The target is DNA-directed RNA polymerase subunit Rpo4 from a Thermoproteota archaeon.

Target sequence: MEEVKGSRRPISLPEAKEILDRVWSTREEEDLEITQRSIRDYVRRFSKINADKARKLVKFLVEEVGISEKHAIQLVNIVPLTRDEIRVFLFKDYPLLTGEKYDEILRALKAAIEAS

Starting binder sequence: SEYEELIEMIKRMIESTKDPEQKQLLEEILAEAEEAKKNNASLAELIALGLKAIYIYMDEIFYADQ

Computed backbone of the complex, before any changes:
């Protein structure tokens, strides 16, 4: 699938939840269709941290840890809480990532979910 | 199962979509989801596919919010 430029960049699941909560919760008599309800339930079911934490965590993972935005978004969406789970996402594309970096990622993920 | 829930959601999106470009993109994501189910893909891959589908389906809402 080809990426579209401008304001259509990929977002994390918590950011999608924030947008949908804003758009759909401003109406008192909002009548969501079945498909819209499925989408709302999907983002609420799987979103684990708030959008502000998600944005900061993605930035930290890209800028300080040095992984791609794609992988940072995956981590923010899933919030794996063990080093083994984090390694599943990263080892193929980042075989040289140090144990210190894995611990830093784990600590950041734990802090984000505890604050949420 | 999460595979079946995702696939059902994407099918509903396809059925309700009138824009042929949007429909084609959603059908491509549906094919990816069917392949992911066949290969027992991780939860992370399923969530990424769901978010891709949502982003395409809700494009005008996300665009309008900016």
């Amino acid at each position: 699938m080809e990426e579209v430029k401008g304001s259509r960049r990929p977002i994390s699941l918590p950011e999608a939840k924030e947008i949908l909560d804003r758009v759909w919760s401003t109406r008192e008599e909002e009548d969501l269709e079945i498909t819209q309800r499925s989408i709302r339930d999907y983002v609420r079911r799987f979103s684990k941290i708030n959008a502000d934490k998600a944005r900061k965590l993605v930035k930290f993972l890209v800028e300080e840890v040095g992984i791609s935005e794609k992988h940072a978004i995956q981590l923010v969406n899933i919030v794996p809480l063990t080093r083994d789970e984090i390694r599943v996402f990263l080892f193929k594309d980042y075989p040289l990532l140090t144990g210190e970096k894995y611990d830093e990622i784990l600590r950041a993920l734990k802090a984000a979910i505890e604050a949420s | 199962s999460e595979y079946e829930e995702l696939i059902e959601m994407i099918k509903r999106m396809i059925e309700s979509t009138k824009d042929p470009e949007q429909k084609q993109l959603l059908e491509e994501i549906l094919a990816e989801a069917e392949e992911a189910k066949k290969n027992n893909a991780s939860l992370a891959e399923l969530i990424a596919l769901g978010l891709k589908a949502i982003y395409i389906y809700m494009d005008e809402i996300f665009y309008a919010d900016q």

Every structure and outcome described here is a computational prediction, and none has been measured.

The first design carries p.Ala48Glu, at a position on the binder's third helix where alanine has no steady contact with the target. The mutation is expected to help, and this design becomes the reference, the best so far and the basis for further mutations. Glu48 only grazes target Lys70 and Gln74. A longer, acidic side chain may suit that polar patch, although such light contacts are thin evidence.

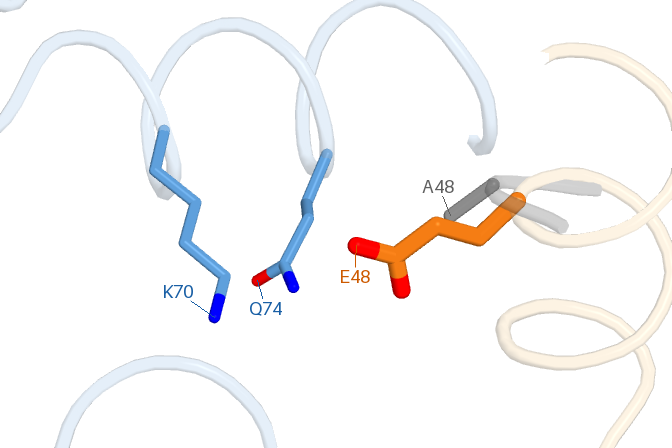
Binder p.Ala48Glu near target Lys70 and Gln74, with the old side chain gray, the new one orange and target residues blue. Dashes in these pictures mark polar contacts in a single prediction; the discussion ignores those that don't recur across predictions.

In p.Ile54Thr, a third-helix isoleucine resting against target Ile39 and Tyr42 is replaced. This is expected to hurt, so Ile54 stays. Threonine scarcely reaches either residue, the binder shifts, and its hydrogen bonds with target Tyr42 rearrange. The smaller, more polar side chain probably leaves a hydrophobic site underfilled.

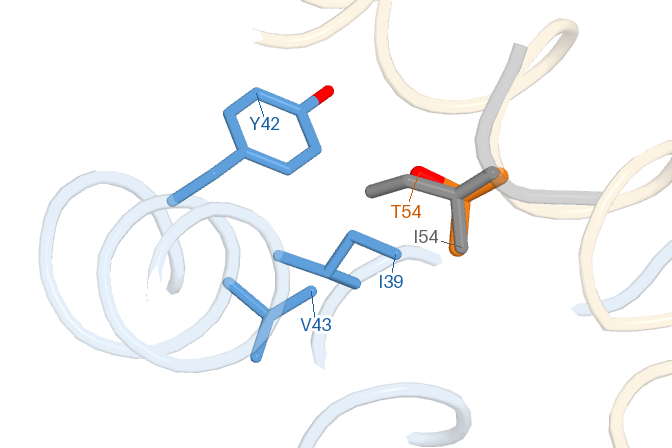
Binder p.Ile54Thr beside target Ile39, Tyr42 and Val43.

The next design is p.Met13Asn + p.Gln66His. Met13, on the binder's first helix, lies against target Ile39, while the terminal Gln66 has no steady partner. Together the mutations are expected to hurt, and neither is kept. Asn13 meets target Thr35 instead of Ile39, and His66 remains free. Lost hydrophobic cover is a plausible cause, but the two effects are not separated.

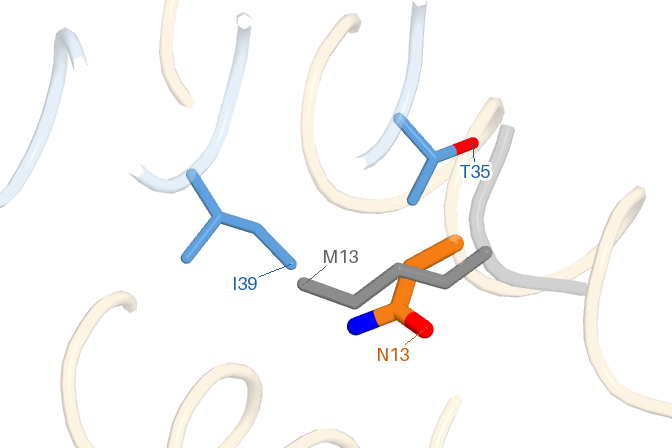
Binder p.Met13Asn with target Thr35 and Ile39.

One helical turn before position 13, p.Met9Ile alters a residue spanning target Ser38, Ile39 and Tyr42. The exchange is expected to hurt, and the reference keeps methionine. Ile9 still touches Ser38 and Tyr42 but misses Ile39. Both side chains are hydrophobic, so methionine's reach and flexibility are the likely difference.

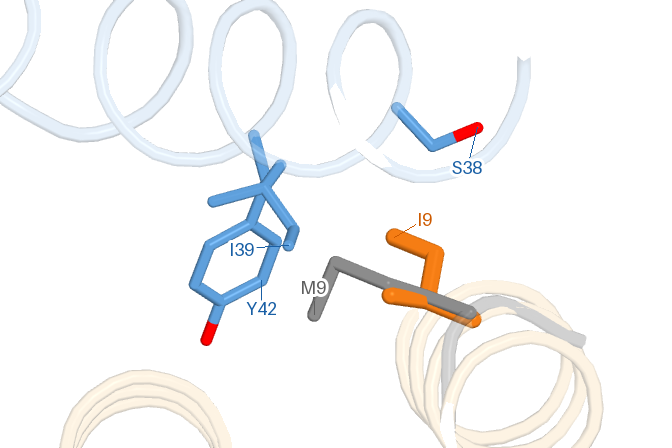
Binder p.Met9Ile facing target Ser38, Ile39 and Tyr42.

With p.Glu2Asp + p.Tyr55Gln, two helices change at once. Binder Glu2 forms a salt bridge with target Arg45 and touches Phe46; binder Tyr55 hydrogen-bonds to the backbone of target Arg9 and leans on Ile11. The pair is expected to help and enters the reference. Asp2 preserves the salt bridge and Gln55 the hydrogen bond, while binder Arg12 gains a backbone hydrogen bond to target Thr35. Smaller side chains appear sufficient for these polar links, but the contacts neither explain the gain clearly nor assign it to one mutation.

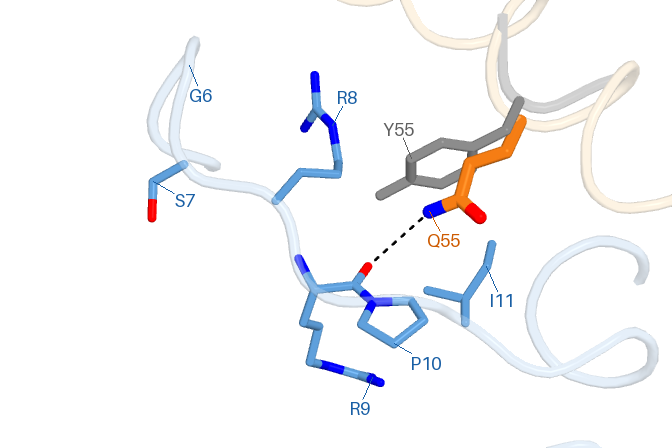
Binder p.Tyr55Gln alongside the target segment from Gly6 to Ile11.

In p.Arg12Leu + p.Leu51Met, the outgoing arginine lies along target Ile34 and Thr35, and the outgoing leucine against target Ser12 and Leu13. This combination is expected to help, and both mutations are carried forward. Leu12 retains the arginine's contacts, while Met51 extends its coverage to target Ile11 and Ala16. Binder Glu48 also settles against target Gln74 and Ile78, although binder Gln55 loses its hydrogen bond. Broader packing at position 51 and an uncharged group beside target Ile34 could each contribute.

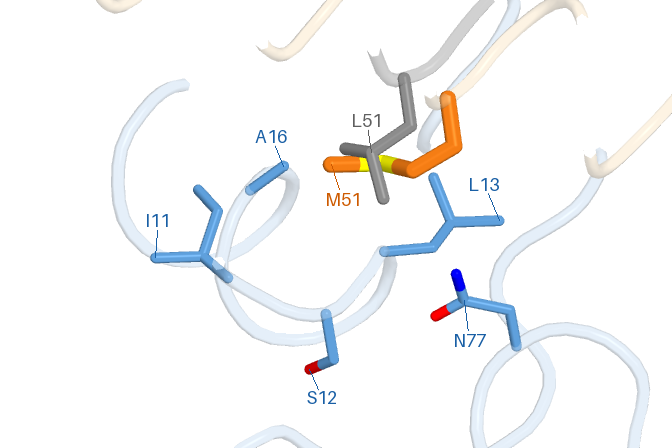
Binder p.Leu51Met among target Ile11, Ser12, Leu13, Ala16 and Asn77.

The mutation p.Ser16Lys lengthens a first-helix residue that just brushes target Thr35. It is expected to make little difference and is not adopted here. Lys16 lies against Thr35 and forms a salt bridge with target Glu33. The attraction may be offset by the cost of stripping water from the charges and restraining a flexible side chain.

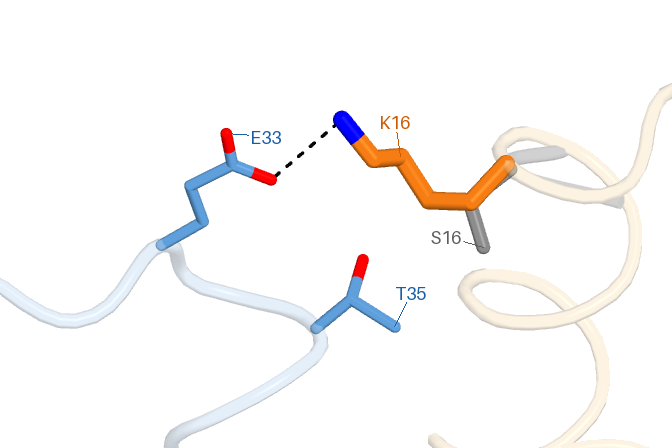
Binder p.Ser16Lys near target Glu33 and Thr35.

On the third helix, p.Gly50Ser adds a side chain where glycine is in faint contact with target Tyr42. The addition is expected to hurt, and glycine remains. Ser50 touches Tyr42 and hydrogen-bonds to it, but binder Leu46 loses both its packing and its backbone hydrogen bond to that tyrosine, and binder Leu43 leaves target Phe46. Glycine probably provides room for the tyrosine ring, so that a new bond here comes at the expense of its neighbors.

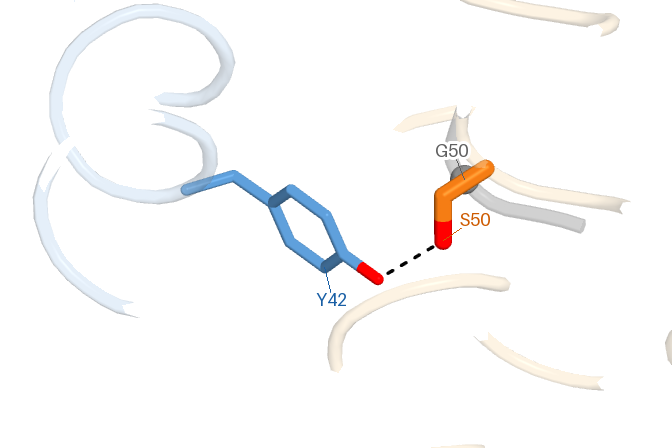
Binder p.Gly50Ser next to target Tyr42.

The design p.Ser16Lys + p.Met58Ile revisits the serine near target Thr35 and replaces a third-helix methionine touching target Ile11, Ala16, Ile19 and Leu20. It is expected neither to help nor to hurt, and the reference stands. Lys16 again pairs with target Glu33, while Ile58 keeps only Ala16 and Leu20 as partners. Since the lysine alone is also neutral, methionine's wider reach seems dispensable here.

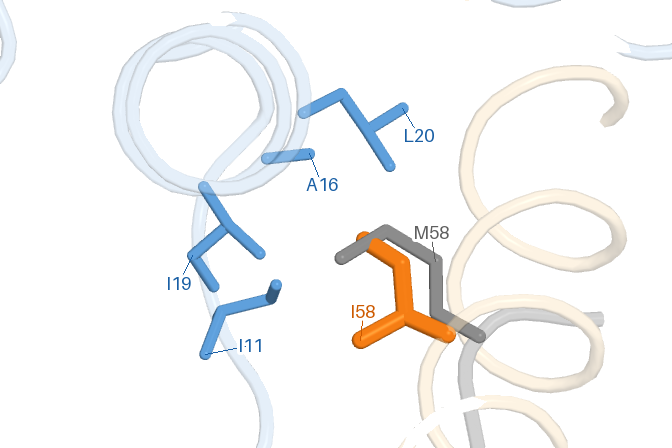
Binder p.Met58Ile with target Ile11, Ala16, Ile19 and Leu20.

Next, p.Ile47Gln changes a third-helix residue that nestles against target Phe46, Asn77 and Ile78 and whose backbone hydrogen-bonds to target Tyr42. Glutamine is expected to hurt and is set aside. It still meets Phe46 and Ile78, but the Asn77 contact and the hydrogen bond disappear, and neighboring binder Leu46 lets go of target Tyr42 and Phe46. A polar amide is probably a poor match for this largely hydrophobic surface.

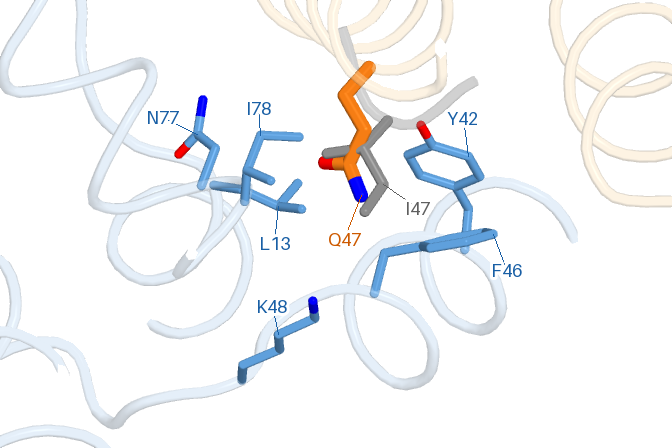
Binder p.Ile47Gln amid target Tyr42, Phe46, Asn77 and Ile78.

The mutation p.Leu12Ile exchanges one isomer for another. Leucine contacts target Ile34 and Thr35, with a backbone hydrogen bond to the latter. The change is expected to hurt considerably, so Leu12 is retained. Ile12 touches the same residues but lacks the hydrogen bond. Branching next to the backbone may disturb how the helix sits, though the contacts alone do not account for so large an effect.

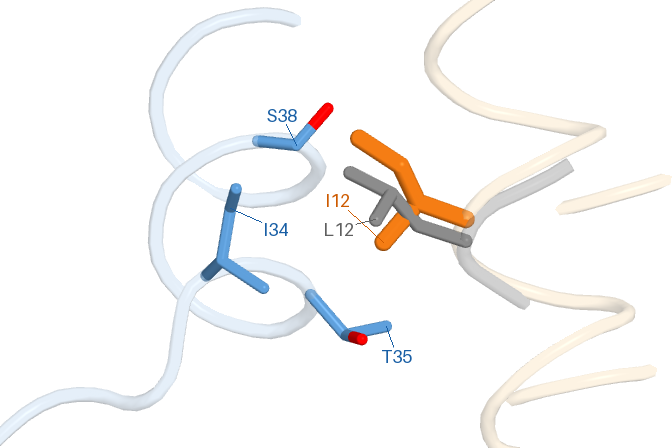
Binder p.Leu12Ile beside target Ile34, Thr35 and Ser38.

Three third-helix positions change in p.Ala44Lys + p.Ile54Pro + p.Phe62Tyr. In the reference, Ala44 meets target Ile78 and Phe89, Ile54 meets target Ile39 and Tyr42, and Phe62 meets target Leu20 and Val23. The set is expected to hurt severely and is discarded. The binder can no longer be placed reliably on the target, so new contacts cannot be assigned. Proline within a helix is a natural suspect, since it lacks the amide hydrogen for a helical hydrogen bond, but the lysine or tyrosine could also disturb a hydrophobic patch.

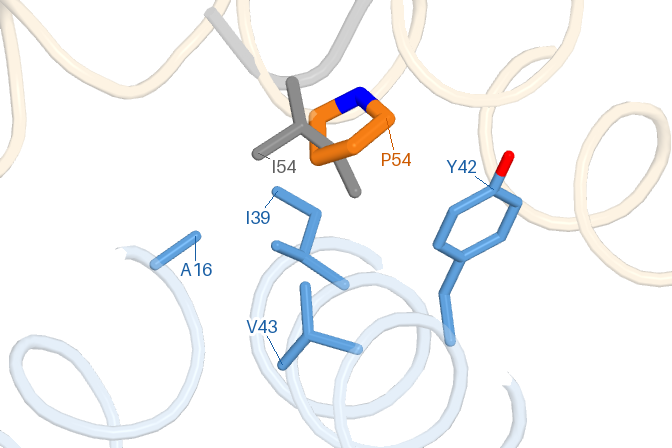
Binder p.Ile54Pro with target Ala16, Ile39, Tyr42 and Val43.

The design p.Met13Ile + p.Ser16Lys + p.Met58Ile replaces the methionine on target Ile39, the serine near target Thr35 and the methionine across target Ile11, Ala16, Ile19 and Leu20. It is expected to help, and all three mutations join the reference. Ile13 stays on Ile39, Lys16 bridges to target Glu33, and Ile58 covers Ala16 and Leu20; binder Tyr57 trades target Thr35 for Trp24. Because the other two mutations are neutral together, the comparison points to Ile13, at least in their company. A compact hydrophobic side chain may fit more snugly here.

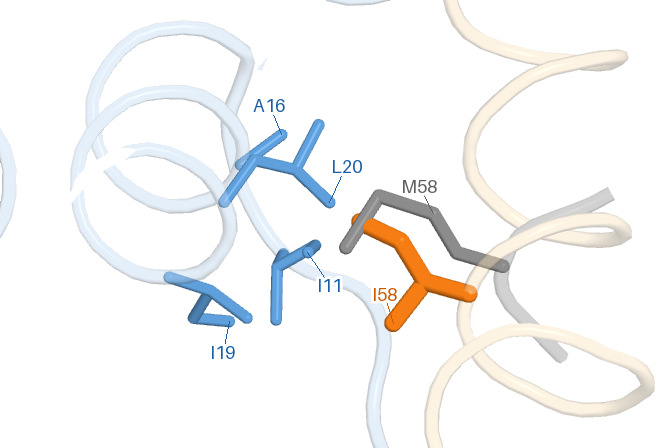
Binder p.Met58Ile, within the triple mutant, facing target Ile11, Ala16, Ile19 and Leu20.

On the binder's second helix, p.Leu25Glu replaces a leucine with no lasting target contact. No appreciable change is expected, and the reference keeps Leu25. Glutamate finds no steady partner either, which suggests that this position has little role in recognition.

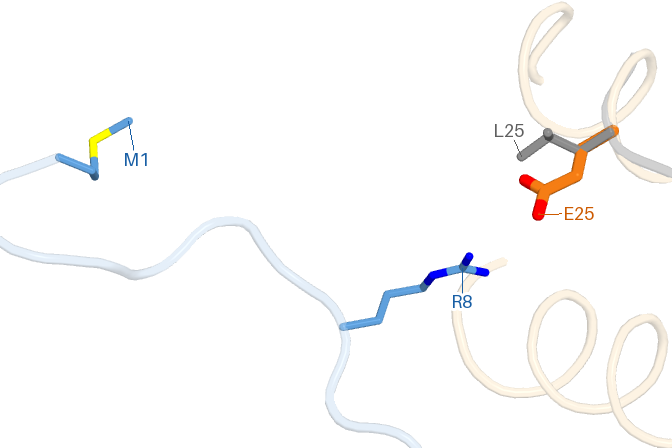
Binder p.Leu25Glu, shown with target Met1 and Arg8.

The pair p.Glu5Asp + p.Leu12Ala shortens two first-helix side chains. Glu5 forms a salt bridge with target Arg45, and Leu12 rests on target Ile34 and Thr35. The shortening is expected to hurt, and both mutations are dropped. Asp5 loses the bridge, while Ala12 keeps Thr35 but loses Ile34; either loss could be responsible. Ala12 makes a backbone hydrogen bond to Thr35 that the current reference lacks, so that bond alone is unlikely to explain the preference at position 12.

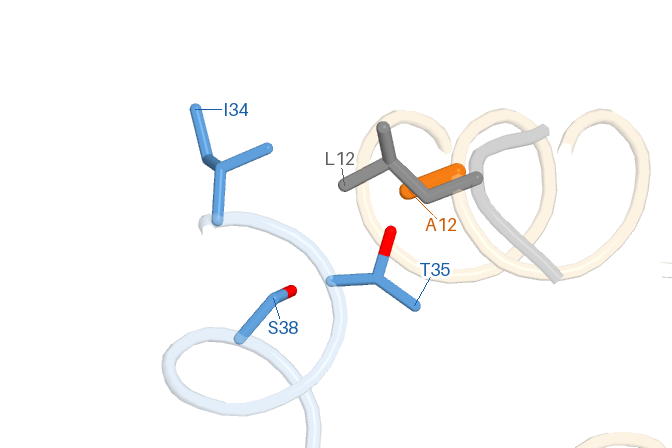
Binder p.Leu12Ala near target Ile34, Thr35 and Ser38.

In p.Gln55Met, the outgoing glutamine now hydrogen-bonds to the backbone of target Ile11. Methionine is expected to hurt, and Gln55 stays. The new side chain touches Ile11 but cannot replace the hydrogen bond. Both tyrosine and glutamine can bond to this target loop, suggesting that its backbone is better served by a polar partner.

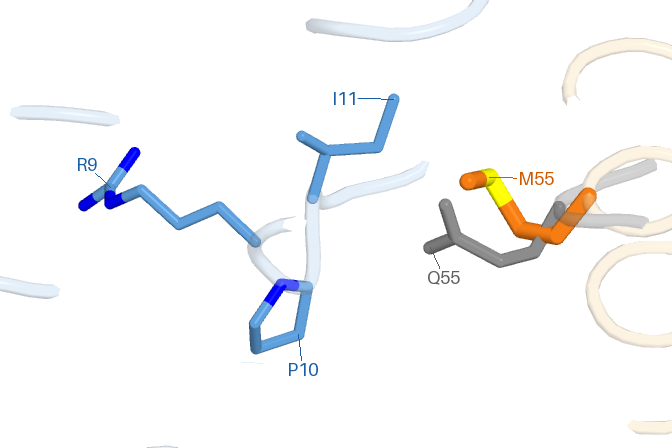
Binder p.Gln55Met alongside target Arg9, Pro10 and Ile11.

Another design combines p.Asp2Glu + p.Ile13Leu + p.Ile47Glu. Binder Asp2 engages target Arg45 and Phe46, Ile13 touches target Ile39, and Ile47 sits against target Phe46, Asn77 and Ile78. The combination is expected to hurt greatly, and none of it is kept. Glu2 and Leu13 preserve their predecessors' partners, but Glu47 retains only Phe46, and binder positions 46 and 47 lose their backbone hydrogen bonds to target Tyr42. Charge in a hydrophobic site is a likely cause, consistent with the glutamine result at position 47, although this design does not isolate it.

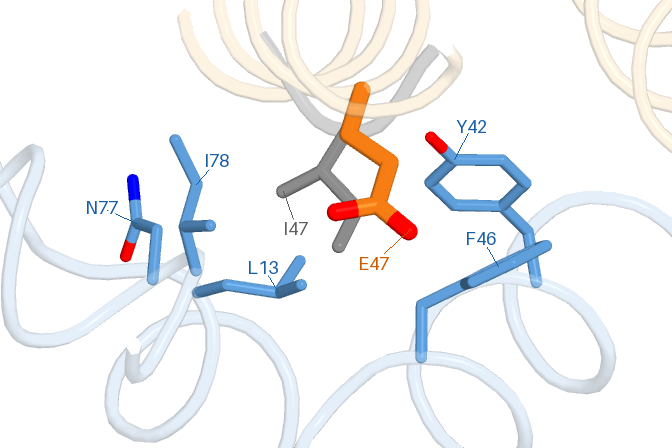
Binder p.Ile47Glu among target Leu13, Tyr42, Phe46, Asn77 and Ile78.

The mutation p.Phe62Ile removes an aromatic ring spread across target Ile19, Leu20, Val23 and Trp24. It is expected to leave binding much the same, and Phe62 remains. Ile62 holds Leu20 and Val23, while binder Tyr63 picks up Ile19. That compensation may explain why a smaller hydrophobic residue suffices.

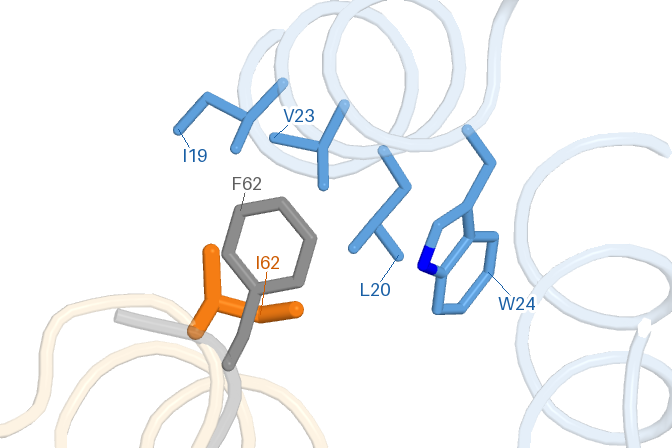
Binder p.Phe62Ile facing target Ile19, Leu20, Val23 and Trp24.

The best design overall is the reference carrying p.Glu2Asp + p.Arg12Leu + p.Met13Ile + p.Ser16Lys + p.Ala48Glu + p.Leu51Met + p.Tyr55Gln + p.Met58Ile. Relative to the start, these mutations together are expected to help greatly, and the interface is predicted with confidence.

Final binder sequence: SDYEELIEMIKLIIEKTKDPEQKQLLEEILAEAEEAKKNNASLAELIELGMKAIQIYIDEIFYADQ

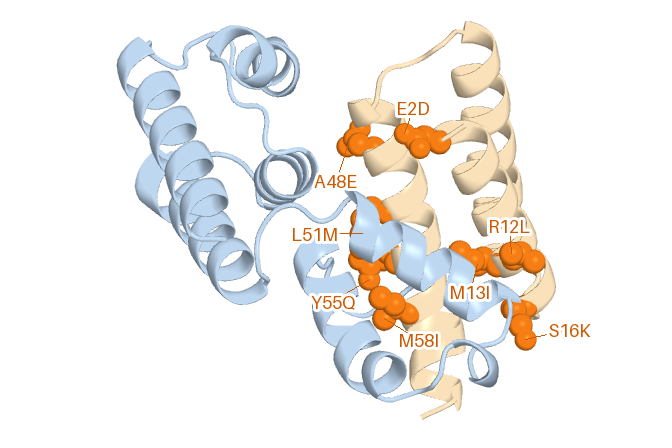
The final complex, with the target pale blue, the binder pale orange and side chains that differ from the start as orange spheres.

The predictions favor a binder whose first and third helices cover the target's hydrophobic surface around Ile39, Tyr42, Phe46 and Ile78. At the center, they favor isoleucine at binder positions 47 and 54, with Gly50 leaving space for target Tyr42. On the first helix, shape matters as well as hydrophobicity: the preferred residues are a long methionine at 9, leucine at 12 and isoleucine at 13. Binder Met51 and hydrophobic residues at 58 and 62 extend the interface over the target segment from Ile11 to Trp24, with some latitude in size at the latter two.

Around this core, the favored design places acidic residues at binder positions 2 and 5 against target Arg45, glutamate at 48 beside target Gln74, and a hydrogen-bonding side chain at 55 against the target's loop backbone. The salt bridge from binder Lys16 adds little by itself. The predictions disfavor polar replacements at 47 or 54, serine at 50, isoleucine at 9 or 12, and methionine at 55. Proline within the third helix and shorter side chains at 5 and 12 also call for caution, although they appear only in combinations.